# A helical minibinder against a PaaI family thioesterase

A tryptophan on a β-strand sits in the middle of this site on a PaaI family thioesterase from Hyphomicrobiales. Around it lie more aromatic rings, a methionine and a rim of charged side chains. The binder, a 71-residue miniprotein, lays two helices across them.

Target sequence: MGEQAAAAATTNFDPAAHGWKIMKNQGFSSLVGPMWAKRDGEGWRYAFLAEDKHENRQGAVHGGMLMTFADHAIGFVAWEAAGRRKCVTMQLENQFLAAVRHGDFVECDTEVVRAAKTVIFLRGVLKVKGKAVMAAHGIWKVIE

Starting binder: MSLREQILRAIDELGADAQEDAVALQRELVELKRAGASDEEIRREMRELAREILEENPDSELAKEILRIVS

Computed backbone of the complex, before any changes:
Amino acid sequence: MGEQAAAAATTNFDPAAHGWKIMKNQGFSSLVGPMWAKRDGEGWRYAFLAEDKHENRQGAVHGGMLMTFADHAIGFVAWEAAGRRKCVTMQLENQFLAAVRHGDFVECDTEVVRAAKTVIFLRGVLKVKGKAVMAAHGIWKVIE
Amino acid sequence: MSLREQILRAIDELGADAQEDAVALQRELVELKRAGASDEEIRREMRELAREILEENPDSELAKEILRIVS
Repeated sequence: MGEQAAAAATTNFDPAAHGWKIMKNQGFSSLVGPMWAKRDGEGWRYAFLAEDKHENRQGAVHGGMLMTFADHAIGFVAWEAAGRRKCVTMQLENQFLAAVRHGDFVECDTEVVRAAKTVIFLRGVLKVKGKAVMAAHGIWKVIE
Repeated sequence: MSLREQILRAIDELGADAQEDAVALQRELVELKRAGASDEEIRREMRELAREILEENPDSELAKEILRIVS
């Protein structure tokens, strides 16, 4: 009768309600997705919503998933910075700063550090509700 | 609704299925706005880009909608 409803109600973030759209993914990204995209001013934002399938055995989002998402999100920024020429990841280095849990909406803030002719240097920070959970540094190689 | 707004709405509604194309179309529109392009220039440039997209992906619903808007 007076059982606490809080145990049955988990506040779930609904990205669609905030203007995000599920991206069509292919290959590896379709296995780990969906990834989300949202137009933001003159650019784009990317995210994923952590689910059970992303968890390691301790119940936190697997570090490999965070790296996969960083590669995806930073990669789009690198590709655009390269004038939309084909790029591949040459290096992606990261520091895991905080655990990510089921239900967390993970976004990536990306900065182009340097766009040379065939090499793009970038930094990214993965965030949950504005708090940094992973720092990333990457190098993309233009191969077109 | 302005031509620019119609194009952005199409990108928002249809772009997630073809994110690379959405990025390209948005970038072109941004550059056209910065250049002070007229509606006719926007129609011409966006039509050309949408046709290029359709050459690579004839099933692109985004590119088809852009063509409809800028016809």

Every structure here, and every rise or fall in binding, comes from computation and has not been checked by experiment.

At the start, the binder's first helix meets target Arg39, the central Trp44 and the loop from Lys21 to Lys24. Its second helix covers target Trp44, Tyr46, Phe76 and Trp79 and forms salt bridges with target Glu42 and Glu80. Swaps always refer to the binder, and each variant is built from and compared with the reference, the best design so far.

## The second helix and the aromatic patch

The variant with Q19D and E20P shows a large predicted loss. In the reference, binder Gln19 nestles among target Met23, Trp44, Tyr46 and Phe76, while binder Glu20 rests on target Phe76 and Trp79. The variant cannot be placed reliably, so its contacts are unknown. Burying a carboxylate is costly and proline can disturb a helix, so either swap could be responsible.

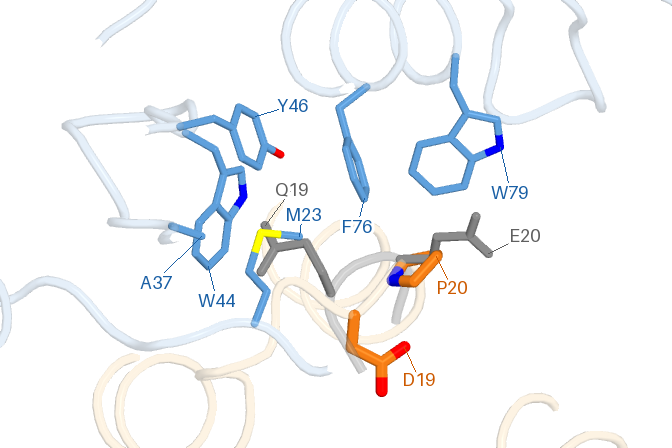
Q19D and E20P laid onto the reference pose, with old side chains gray, new ones orange, and target residues, including Trp44, Tyr46 and Phe76, blue. In every panel, a dashed line is a polar contact in that particular model; the text follows the consensus of the predictions, so the two can differ.

D17Q with A24I comes out ahead in the prediction. On the first helix, Asp17 only grazes target Lys24, whereas Gln17 lies against it and hydrogen-bonds to the backbone of target Ile22. On the second, Ile24 keeps alanine's contact with target Arg84 and also reaches target Trp79. Binder Ala16 picks up target Met23 as well. Both longer side chains plausibly close gaps, though their contributions cannot be separated. Both swaps enter the reference.

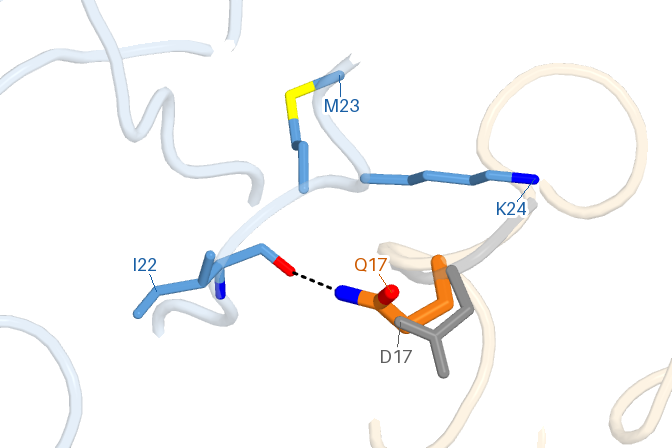
D17Q beside target Ile22, Met23 and Lys24.

With V23I, the binder is predicted to bind more tightly. Valine and isoleucine both touch Trp79 and Glu80 on the target's helix, but isoleucine trades target Trp44 for Phe76. Binder Glu20 gives up its own contact with that phenylalanine, and binder Gln26 loses a hydrogen bond to the backbone of target Glu42. A better hydrophobic fit seems to outweigh these losses, and Ile23 is carried forward.

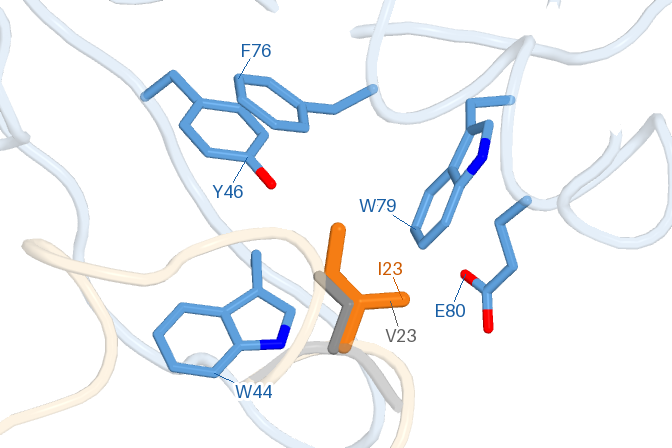
V23I among target Trp44, Phe76, Trp79 and Glu80.

## The charged rim

Pairing R27K with R34F, farther along the second helix, ranks far lower. Lys27 preserves the salt bridge to target Glu80, but Phe34 loses the one to target Glu42 and finds no lasting partner. That missing charge pair is a likely cause, although the lysine may also contribute.

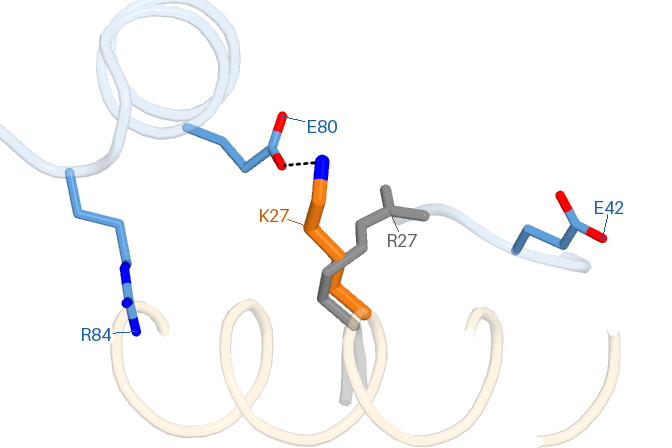
R27K with target Glu42, Glu80 and Arg84.

Predicted affinity is much lower for L8M with E13Y, both on the first helix. Met8 leans on target Arg39 as leucine does. The reference's Glu13 forms a salt bridge with target Lys21, which the uncharged Tyr13 hardly reaches. Losing this attraction may explain the drop, but the methionine is not tested alone.

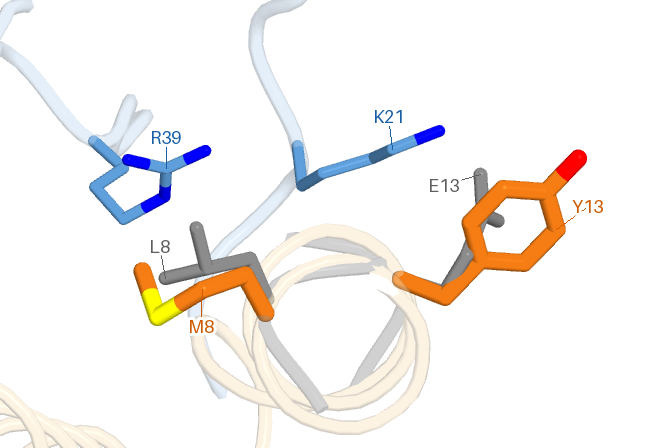
L8M and E13Y near target Lys21 and Arg39.

## The aromatic patch and its flanks

Q19I leaves predicted affinity about level, and the reference keeps Gln19. Isoleucine touches the same target residues, Met23, Trp44, Tyr46 and Phe76, without glutamine's hydrogen bond to the tyrosine. Either that bond is worth little or the added hydrophobic surface makes up for it.

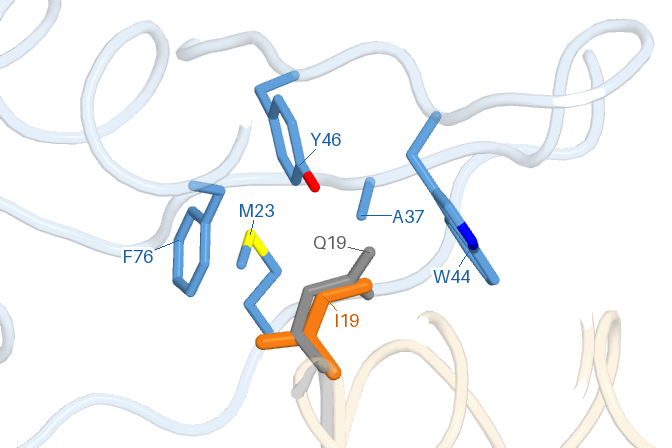
Q19I among target Met23, Trp44, Tyr46 and Phe76.

Combining E20I and R34A brings a large predicted loss. The swaps replace the glutamate lying on target Trp79 and remove the arginine paired with target Glu42. No dependable pose emerges to show which matters more, though once again a loss accompanies removal of the charge at binder position 34.

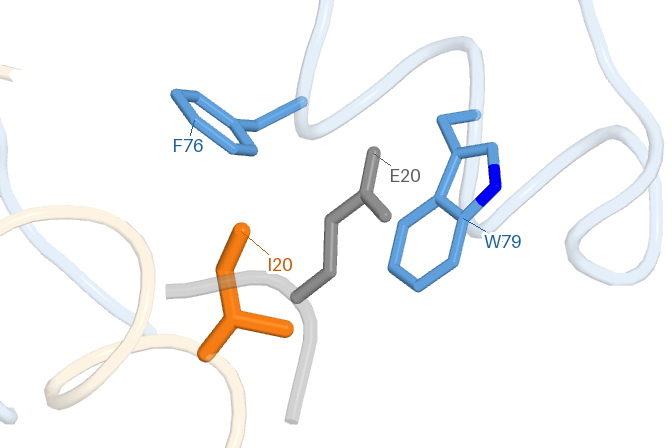
E20I laid onto the reference pose, beside target Phe76 and Trp79.

The I23N variant is predicted to bind far more weakly. Asparagine stays against target Trp79 and Glu80 and even hydrogen-bonds to the glutamate, while binder Gln26 regains its bond to the backbone of target Glu42. However, isoleucine's contact with target Phe76 is gone. Polar groups must shed water to enter an interface, and here the new bonds apparently cannot replace nonpolar packing.

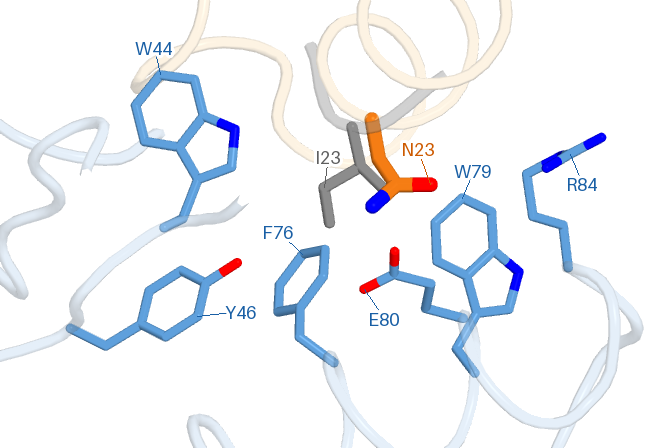
I23N facing target Phe76, Trp79 and Glu80.

Q17D together with Q19A falls far behind in the prediction. Asp17 loses the hydrogen bond to target Ile22, and Ala19 touches target Lys21 and Met23 but none of the aromatic rings. The binder shifts, making new backbone hydrogen bonds with that target loop while losing its Glu13 salt bridge and the packing of its Ala16. Position 19 may need bulk to hold the pose, although undoing Gln17 could share the blame.

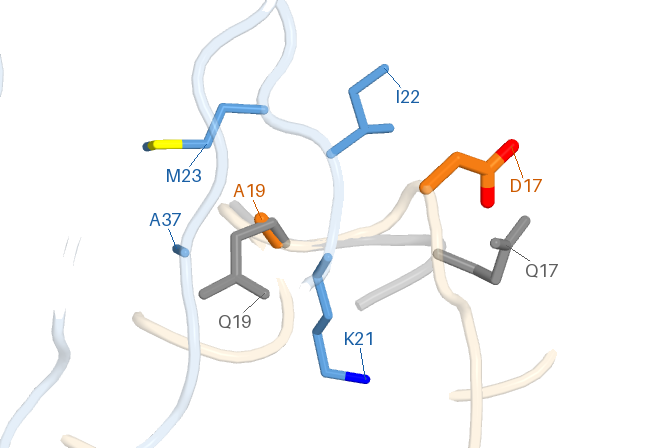
Q19A and Q17D near target Lys21, Ile22 and Met23, with the old binder laid onto the new pose.

## The target's loops and acidic side chains

R34K ranks about the same as the reference, which retains Arg34. Lysine forms the same salt bridge with target Glu42, suggesting that a positive charge matters more here than arginine's particular shape.

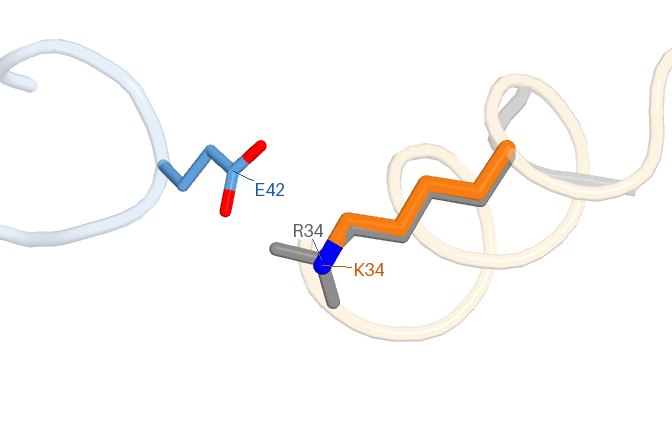
R34K opposite target Glu42.

For E13D with A16H, predicted affinity is lower. The shorter Asp13 keeps its charge but no longer bridges to target Lys21. His16 retains alanine's contact with that lysine and its backbone hydrogen bond with target Lys24, yet loses target Met23, and binder Gln17 lets go of target Ile22. Too little reach at one position and too much bulk at the other are both plausible causes.

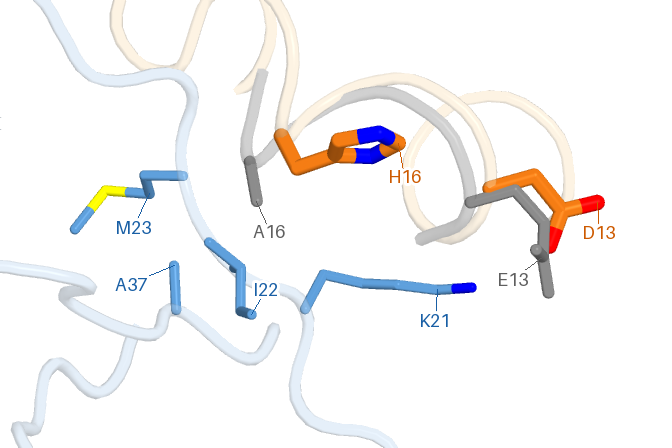
A16H and E13D along target Lys21, Ile22 and Met23.

A16V gives a predicted loss. Valine keeps all of alanine's contacts and adds target Ile22 and Ala37, so the contacts do not explain the result. One possibility is that a β-branched residue, less comfortable in a helix, fits poorly where the two backbones come so close.

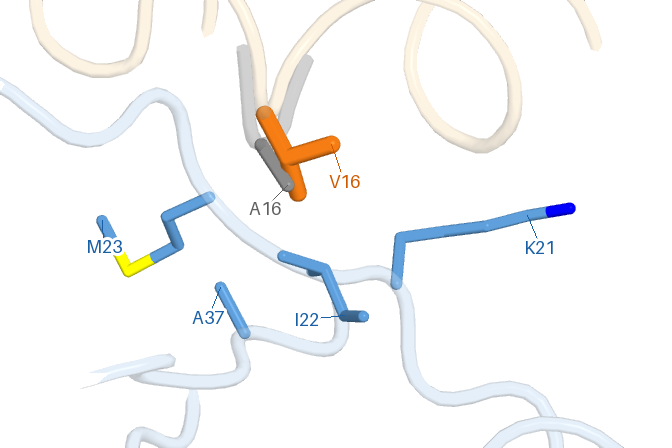
A16V against target Lys21, Ile22, Met23 and Ala37.

The swap R27Y ranks far lower. Arginine's salt bridge with target Glu80 disappears, and the tyrosine only brushes target Glu80 and Arg84. Binder Gln26 gains a hydrogen bond to the backbone of target Glu42, evidently too little to compensate. As a single swap, this points more directly to the value of the charge pair.

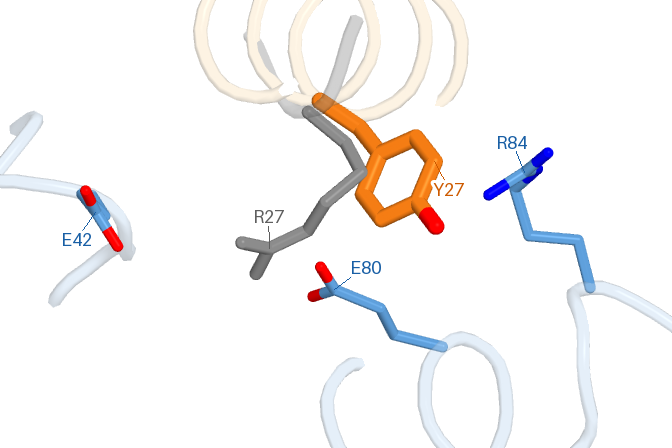
R27Y near target Glu42, Glu80 and Arg84.

With A16W and A22E, the design comes out far behind in the prediction. In the reference, binder Ala16 tucks against target Lys21 and Met23, and binder Ala22 against target Trp44. The variant has no trustworthy pose, but a large ring or a charge would probably be hard to accommodate in such close quarters.

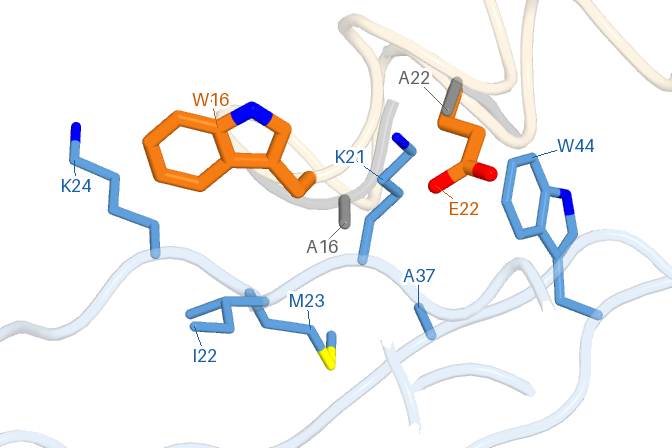
A16W and A22E laid onto the reference pose, near target Lys21, Met23, Lys24 and Trp44.

R27Q plus V30L is predicted to bind more weakly. Leu30 rests on target Glu42 just as valine does. Gln27 exchanges the salt bridge for hydrogen bonds to target Glu80 and Arg84 and also lies against that arginine. These neutral interactions may partly replace the charge pair, which would fit a milder loss than with tyrosine, though the leucine's share is unknown.

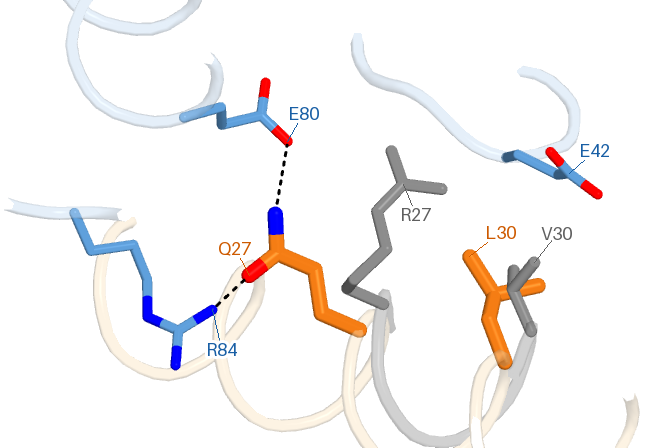
R27Q and V30L with target Glu42, Glu80 and Arg84.

## Polar side chains over the target's strands and helix

Q19H makes no clear difference to the prediction, so Gln19 stays. Histidine reproduces glutamine's packing and its hydrogen bond to target Tyr46, and binder Gln26 adds a bond to the backbone of target Glu42. Since glutamine, isoleucine and histidine fare alike, filling this space seems more important than polarity.

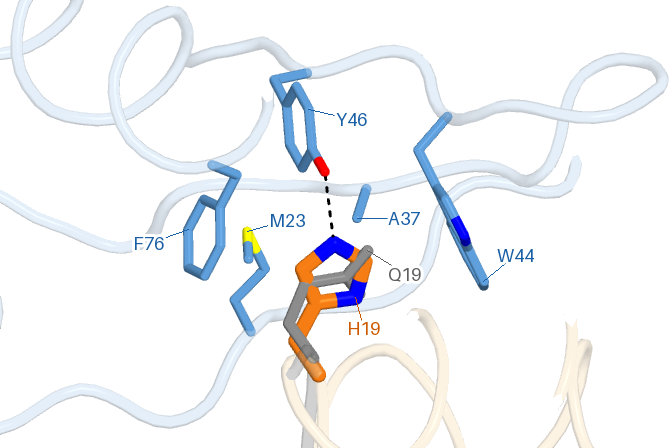
Q19H among target Met23, Trp44, Tyr46 and Phe76.

The E20D variant ranks lower. Both acids lie against target Trp79, so the contacts offer no explanation. Aspartate's shorter chain may cover the ring less well, or its weaker preference for helices may be the cost.

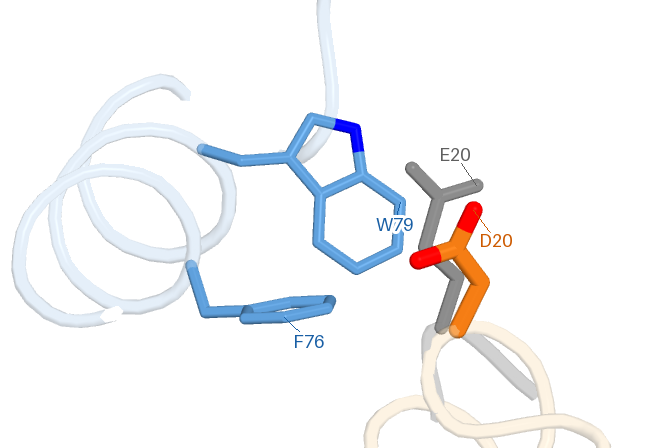
E20D beside target Phe76 and Trp79.

Predicted affinity is lower with D12E, on the first helix. Glutamate still touches target Arg39 but loses aspartate's salt bridge to it. Meanwhile, binder Gln26 switches its hydrogen bonding from the backbone of target Gly41 to that of Glu42 and Gly43. The extra methylene probably puts the carboxylate out of position, so keeping a charge need not keep its pairing.

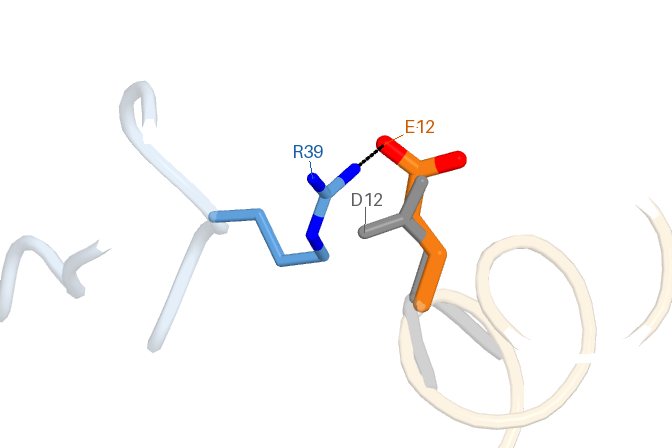
D12E next to target Arg39.

## What the target wants

The best design overall carries D17Q, V23I and A24I, and it shows a large predicted gain over the start, with a confidently modelled interface.

Final binder: MSLREQILRAIDELGAQAQEDAIILQRELVELKRAGASDEEIRREMRELAREILEENPDSELAKEILRIVS

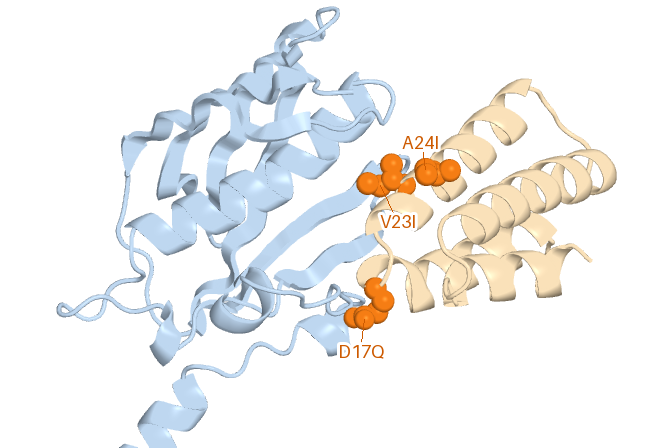
The final complex, with the target pale blue, the binder pale orange, and the side chains changed by D17Q, V23I and A24I as orange spheres.

The predictions favor hydrophobic packing against the target's helix. The clearest case is binder Ile23 on target Phe76 and Trp79. Binder Ile24, on target Trp79 and Arg84, is favored jointly with Gln17, which reaches the backbone of target Ile22. Binder position 19 suits a side chain that fills the space beside target Trp44 and Tyr46, with glutamine, isoleucine and histidine about equal. Alanine is preferred at binder position 16, and glutamate over aspartate at 20.

Around this core, the predictions favor complementary charges of suitable length: binder Asp12 for target Arg39, and binder Arg27 for target Glu80. Paired swaps suggest, less firmly, keeping binder Glu13 for target Lys21, arginine or lysine at binder position 34 for target Glu42, and the binder's small Ala22 over target Trp44. The changes to avoid in the binder are a polar residue at 23, added bulk at 16, broken salt bridges at the rim and, probably, a very small or acidic residue at 19 or a proline at 20.